Editing a nanobody against a bacterial DUF4376 domain-containing protein

Target, a bacterial DUF4376 domain-containing protein: IISYEIKEKTLEELKELKLEELKAIKEEKLLFMPFKNTTFQIDTEAKINISGKVSEIMLANLNNTPLENIAWIDKDNKIITLNKEEFLEFGVGIAKYTESIIFKNDELRNKVKNATSLEELNLIAWESEK

Starting nanobody, numbered sequentially rather than by an antibody scheme: QVQLVESGGALVQPGGSLRLSCAASGFTHRILSYRWYRQAPGKEREWVAGMNLIFNTLSYEDSVKGRFTISRDDARNTVYLQMNSLKPEDTAVYYCNVVSKGQYWGQGTQVTVSS

The two are predicted to dock like this:
């Protein structure tokens, strides 16, 4: 009597699973950005709200009614206070952060495509996440 | 609906042991990996241990190697983190993480190592 079905996956099948794993991790990284010892949401709605606050800061400066401190909510619903310079740095940094994730993802996918062994494939990961 | 529920966090003395559990339910797509993360106050969340189901491999962050062991109970769809020789620097909220169609996180369980 055989109690188990032997499941051997080809290198190409393992590459497909690795690409699924990398994609799942990338998609979350694109929704959150670390900044000033915490993490903020940067999904599409968050980007719209952040851009609106940047515009408000700039308009307040022009009207001589400066906003000195901006309260913003992090990914865990904790209120974080940023001064206007910090908030502008945060807003400008989103594009660079997003690009870095997209380019790192492309690098990882190319490593998967070029891998020739299970050992090599297993070592491909987002930084220290395995 | 996907749920990850951690349990087992407690206050323990240095040198003590704890076993954390993560009960996974509601997944409709294959699970690709189970991972444990931790976050100490004022620090970024850091990866601690992983079980990769694609390659059937286990991996650990250097500071926990030899002290922590990740394991799984397939029948209960539960992942464990056995933590031995605990040190004050292991104090953190520990999070279960699952990679499937996306990433999923539990709410965390507090581990405090203090005399």
């Amino acid at each position: 009597i055989i109690s188990y079905e032997i499941k051997e996956k080809t290198l190409e099948e393992l590459k497909e699973l690795k690409l699924e794993e990398l994609k799942a991790i990338k998609e979350e990284k694109l929704l959150f950005m670390p900044f000033k010892n915490t993490t903020f949401q940067i999904d599409t709605e968050a980007k719209i709200n952040i851009s609106g606050k940047v515009s408000e800061i700039m308009l307040a400066n022009l009207n001589n009614t400066p906003l000195e401190n901006i309260a913003w909510i992090d990914k865990d619903n904790k209120i974080i206070t940023l001064n206007k310079e910090e908030f502008l740095e945060f807003g400008v940094g989103i594009a660079k952060y997003t690009e870095s994730i997209i380019f790192k993802n492309d690098e990882l996918r190319n490593k998967v495509k070029n891998a020739t062994s299970l050992e090599e494939l297993n070592l491909i990961a987002w930084e220290s996440e395995k | 609906q996907v749920q990850l529920v951690e349990s087992g966090g407690a206050l323990v003395q240095p040198g003590g042991s704890l076993r954390l559990s993560c009960a996974a339910s509601g997944f409709t797509h294959r699970i690709l990996s189970y991972r444990w993360y931790r976050q100490a106050p004022g620090k970024e969340r850091e990866w601690v241990a992983g079980m990769n189901l694609i390659f059937n491999t286990l991996s650990y962050e250097d500071s926990v190697k030899g002290r922590f062991t990740i394991s799984r109970d397939d029948a209960r769809n539960t992942v464990y983190l056995q933590m031995n020789s605990l040190k004050p620097e292991d104090t953190a909220v520990y999070y279960c993480n699952v990679v499937s169609k996306g990433q999923y996180w539990g709410q965390g369980t507090q581990v405090t190592v203090s005399s």

All structures and effects described here come from computation, not from experiment.

Round 1. The pair p.Leu32Phe + p.Asn52Gly is predicted to be deleterious. In the binder's CDR1, Leu32 rests against target Glu20 and Glu21, and the larger phenylalanine also reaches Leu17. In CDR2, glycine gives up the hydrogen bond from Asn52 to target Glu21. The nanobody shifts, loosening other contacts and bringing its Arg30 near the like-charged target Lys9. Neither edit can be blamed individually, and the starting sequence remains the working design.

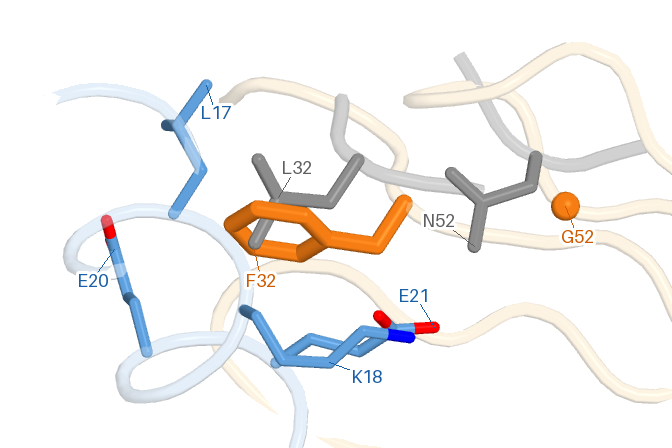
The p.Leu32Phe + p.Asn52Gly edits beside target Leu17, Lys18, Glu20 and Glu21, with old side chains gray, new ones orange and target residues blue. Here and below, any dashes link polar atoms that lie close in one sampled model; the discussion ignores those that don't recur across predictions.

Round 2. Combining p.Ile54Phe + p.Thr57Tyr is predicted to be strongly deleterious. In the working design's CDR2, Ile54 lies against target Leu17 and Glu21, while Thr57 hydrogen-bonds to target Asn122. With both replaced by aromatic residues, the nanobody cannot be placed reliably. Crowding by either ring is a possible cause, and both edits are discarded.

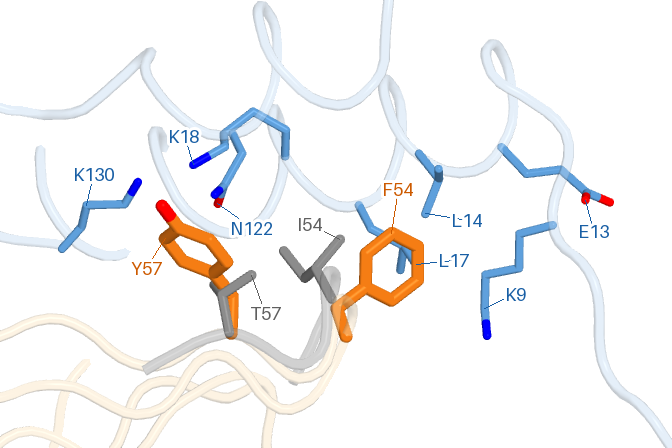
The p.Ile54Phe + p.Thr57Tyr variant laid onto the earlier pose, near target Leu17, Lys18 and Asn122.

Round 3. A strongly deleterious effect is predicted for p.Phe55Val. The ring of this CDR2 residue nestles among target Leu14, Lys18, Leu121 and Asn122, spanning helical segments far apart in sequence. The valine variant has no dependable binding geometry. Valine is hydrophobic too, but probably too short to fill the site, and Phe55 stays.

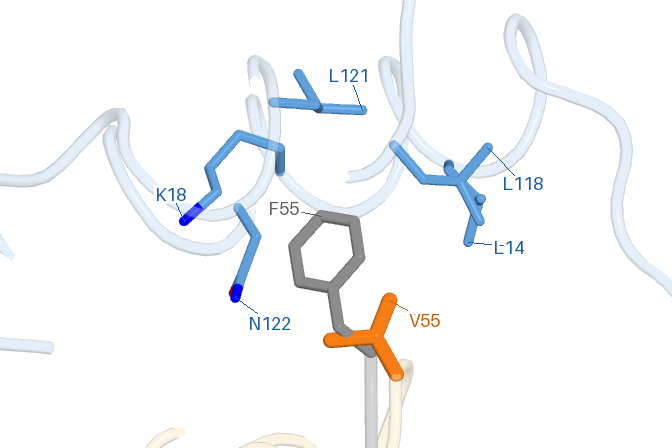
The p.Phe55Val variant laid onto the earlier pose, among target Leu14, Lys18, Leu118, Leu121 and Asn122.

Round 4. The CDR3 edits p.Gly102Arg + p.Gln103Arg are predicted to be beneficial. Position 102 only grazes target Ala24, before and after. Gln103 lies along target Ile25 and Glu28 and hydrogen-bonds to the latter; arginine keeps the packing and forms salt bridges with target Glu28 and Glu129. Binder Arg35 also gains a salt bridge to target Glu21. Positive charge plausibly suits this acidic surface, although the round does not separate the edits. Both enter the working design.

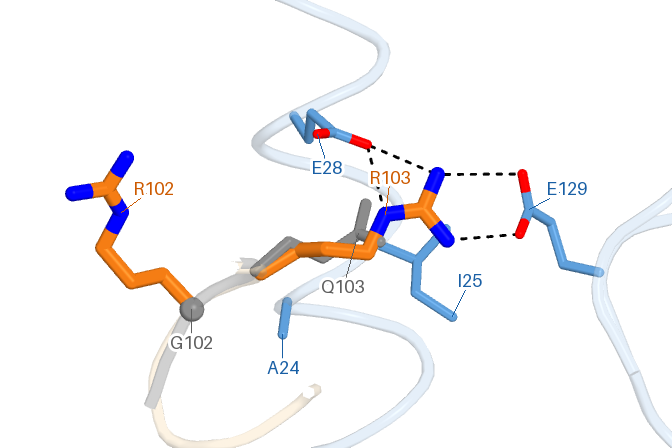
The p.Gly102Arg + p.Gln103Arg edits with target Ala24, Ile25, Glu28 and Glu129.

Round 5. On its own, p.Asn52Ser is predicted to be beneficial. The hydrogen bond from this CDR2 position to target Glu21 disappears, and serine makes no lasting target contact. However, binder Thr57 regains the hydrogen bond to target Asn122 seen in the starting design. The smaller residue may let the loop settle better, and the lost bond is evidently dispensable here. Ser52 joins the working design.

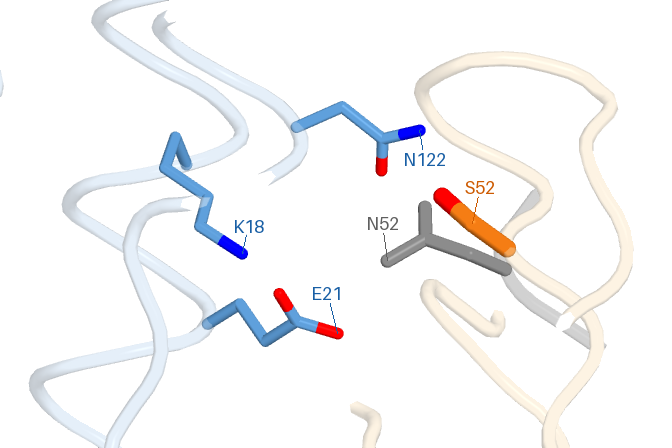
The p.Asn52Ser edit near target Lys18, Glu21 and Asn122.

Round 6. Together, p.Tyr34Pro + p.Arg103Gln are predicted to be deleterious. Neither residue at CDR1 position 34 engages the target consistently, while glutamine at 103 reduces the salt bridge with target Glu28 to a hydrogen bond. The nanobody moves, its Ser33 and Arg35 release target Glu21, and its Phe55 leaves target Lys18. Lost charge, a backbone constrained by proline, or both could be responsible. The working design is unchanged.

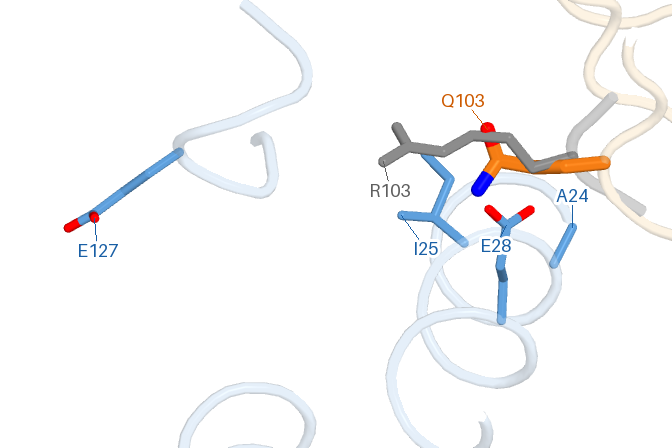
The p.Arg103Gln edit with target Ala24, Ile25, Glu28 and Glu127.

Round 7. The edit p.Phe55Tyr is predicted to be strongly deleterious. Tyrosine keeps most of the ring's contacts but loses target Leu118, which Phe55 reaches in the working design, and binder Thr57 no longer bonds to target Asn122. The added hydroxyl may be hard to accommodate among the leucines. Taken with round 3, this suggests that both size and nonpolar character matter, and phenylalanine is retained.

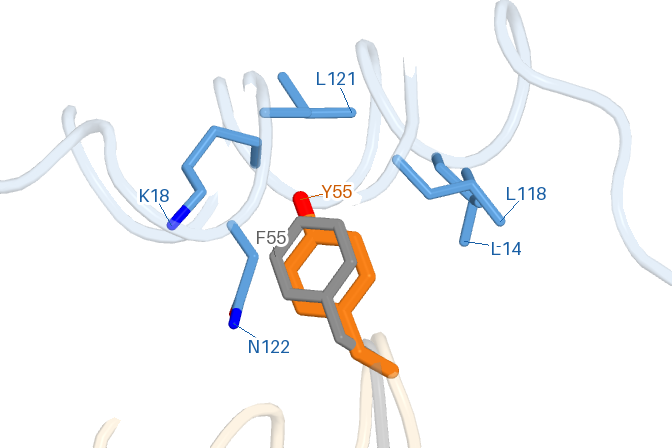
The p.Phe55Tyr edit among target Leu14, Lys18, Leu118, Leu121 and Asn122.

Round 8. In CDR1, p.Leu32Arg + p.Ser33Asn is predicted to be strongly deleterious. The original leucine leans on target Glu20 and Glu21, and the serine hydrogen-bonds to Glu21. The variant yields no trustworthy placement, so its contacts cannot explain the result. Nearby glutamates do not guarantee that an added arginine will pay off, at least alongside Asn33. Neither edit is kept.

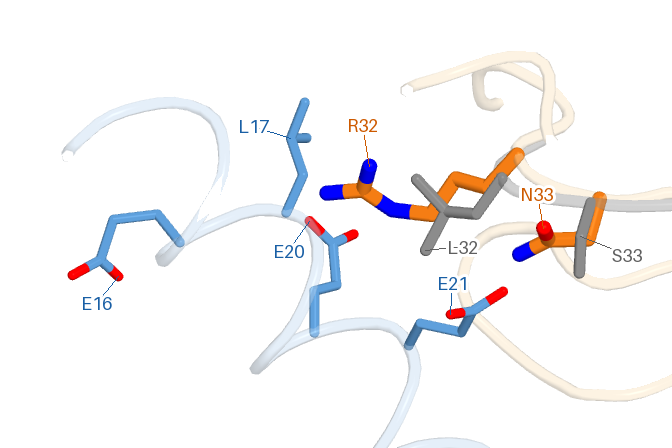
The p.Leu32Arg + p.Ser33Asn variant laid onto the earlier pose, beside target Glu16, Leu17, Glu20 and Glu21.

Round 9. For p.Ile54Trp, the predicted effect is strongly deleterious. Isoleucine fits against target Leu17 and Glu21, whereas tryptophan leaves the arrangement of the complex uncertain. The broad indole probably needs more room than the helix face allows, which is consistent with the phenylalanine-containing pair in round 2. Ile54 remains.

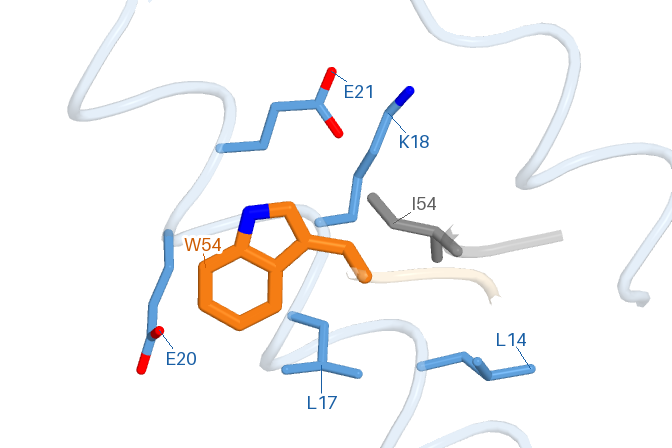
The p.Ile54Trp edit near target Leu14, Leu17, Lys18 and Glu21.

Round 10. The CDR1 edit p.Arg30Leu is predicted to be neutral. Arginine lies against target Leu17 without forming a salt bridge, and leucine merely brushes the same residue. Neither the charge nor the closer contact seems to contribute much. With nothing gained, the working design keeps Arg30.

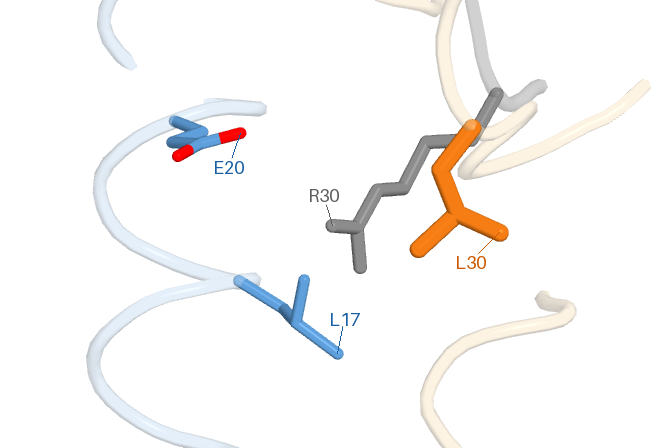
The p.Arg30Leu edit beside target Leu17 and Glu20.

Round 11. Pairing p.Leu32Tyr + p.Ser33Gly is predicted to be strongly deleterious. Tyrosine preserves leucine's contacts with target Glu20 and Glu21 and adds a hydrogen bond to Glu20. Glycine, however, removes the Ser33 hydrogen bond to target Glu21, and binder Val99 also loses touch with that glutamate. A weaker hold on Glu21 may outweigh the new bond, though either edit could be at fault. Both are dropped.

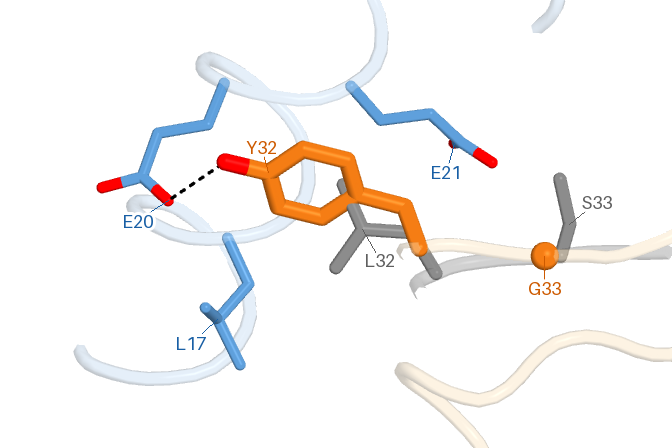
The p.Leu32Tyr + p.Ser33Gly edits with target Leu17, Glu20 and Glu21.

Round 12. Prediction marks p.His29Phe + p.Tyr34Pro as strongly deleterious. Neither original CDR1 residue has a persistent target contact, yet the variant cannot be positioned with any certainty. Direct contacts therefore offer no explanation, and a change in loop shape is one possibility. Pro34 still allowed a defined complex in round 6, so it need not be the sole cause. His29 and Tyr34 stay.

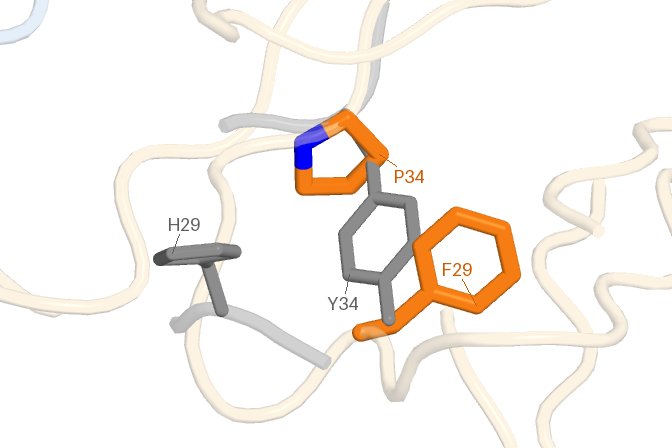
The p.His29Phe + p.Tyr34Pro variant laid onto the earlier pose, with no target residue close enough to be drawn.

Round 13. The single edit p.Arg35Ile is predicted to be strongly deleterious. From the end of CDR1, Arg35 forms a salt bridge with target Glu21. Isoleucine has neither the reach nor the charge to replace it, and no reliable complex emerges. The bridge probably helps anchor the nanobody, and arginine is retained.

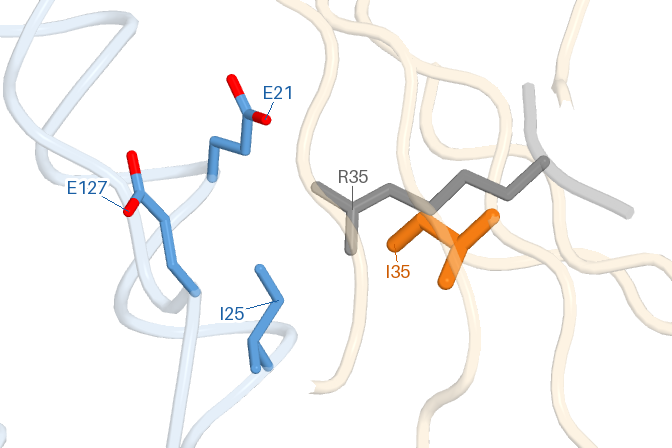
The p.Arg35Ile edit near target Glu21, Ile25 and Glu127.

Round 14. A neutral effect is predicted for p.Ile54Pro. Proline keeps isoleucine's contact with target Leu17 but gives up the one with Glu21. In contrast to the aromatic residues tried here, this compact side chain is tolerated, suggesting that the position mainly needs modest nonpolar bulk. The working design continues with Ile54.

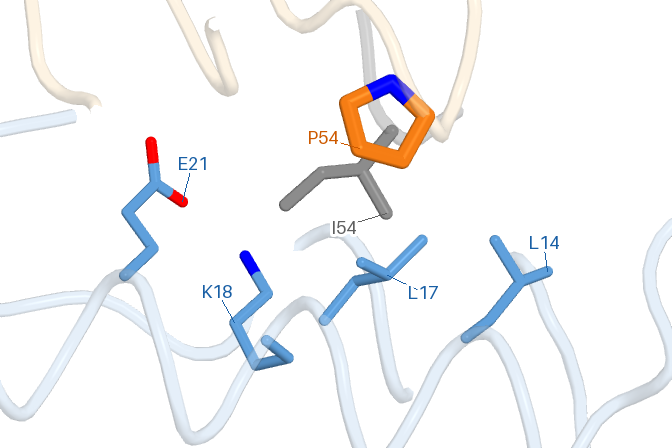
The p.Ile54Pro edit near target Leu14, Leu17, Lys18 and Glu21.

Round 15. In CDR2, p.Thr57Ser + p.Leu58Pro is predicted to be neutral. Serine, like threonine, offers a hydroxyl and maintains the hydrogen bond to target Asn122. Position 58 has no regular target contact with either residue. Binder Phe55 loses its contact with target Lys18 at no apparent net cost. The pair is not adopted.

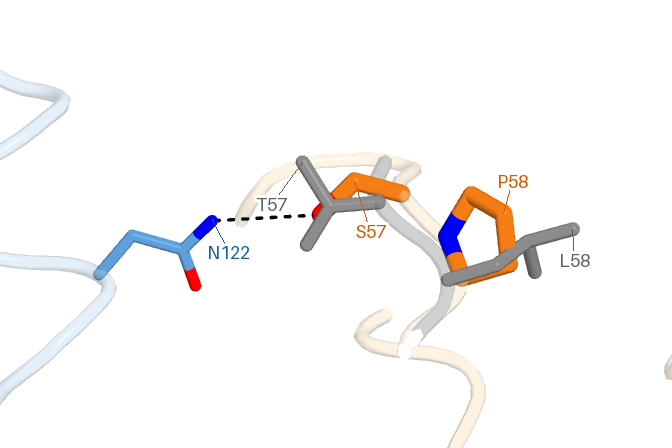
The p.Thr57Ser + p.Leu58Pro edits with target Asn122.

Round 16. Made alone, p.Arg103Gln is predicted to be deleterious. Glutamine still lies along target Ile25 and Glu28 and avoids arginine's like-charge approach to target Lys29. But the Glu28 salt bridge becomes a hydrogen bond, and binder Arg35 loses its bridge to target Glu21. Because Arg102 is still present, this isolates the value of Arg103 and suggests that it contributed to the gain in round 4. The reversion could also account for the loss in round 6. Arg103 stays.

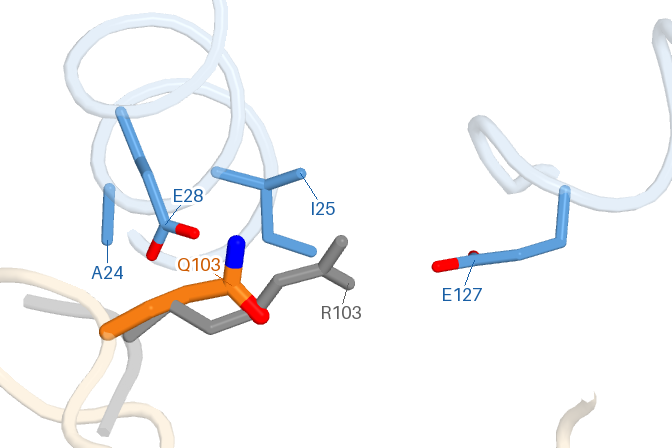
The p.Arg103Gln edit with target Ala24, Ile25, Glu28 and Glu127.

The best design overall carries p.Asn52Ser + p.Gly102Arg + p.Gln103Arg. It is predicted to be a large improvement on the start, although its modelled interface is only moderately certain.

Final nanobody: QVQLVESGGALVQPGGSLRLSCAASGFTHRILSYRWYRQAPGKEREWVAGMSLIFNTLSYEDSVKGRFTISRDDARNTVYLQMNSLKPEDTAVYYCNVVSKRRYWGQGTQVTVSS

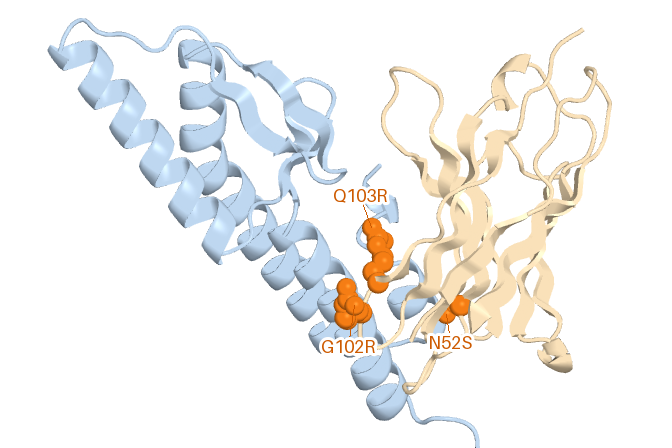
The whole final complex, with the target pale blue, the binder pale orange and side chains that differ from the start shown as orange spheres.

Against this helical surface, the predictions favor a nonpolar anchor combined with well-placed positive charge. Binder position 55 is best as phenylalanine, set among target Leu14, Lys18, Leu118, Leu121 and Asn122. Arginines at binder positions 35 and 103 pair with target Glu21 and Glu28, respectively. In CDR2, the predictions favor serine over asparagine at 52, a compact nonpolar residue at 54 against target Leu17, and a small hydroxyl-bearing residue at 57 for target Asn122.

Binder Leu32 and Ser33, which meet target Glu21, are best left alone, though they were changed only in pairs of edits. Binder Val99 against target Glu21 and Ile25, and Trp105 bonded to target Glu28, complete the interface but were never varied. Binder position 30 appears tolerant, and the separate value of Arg102 is unknown. The predictions argue against shrinking Phe55 or adding a hydroxyl to it, placing a bulky aromatic at 54, and removing the charge at 35 or 103.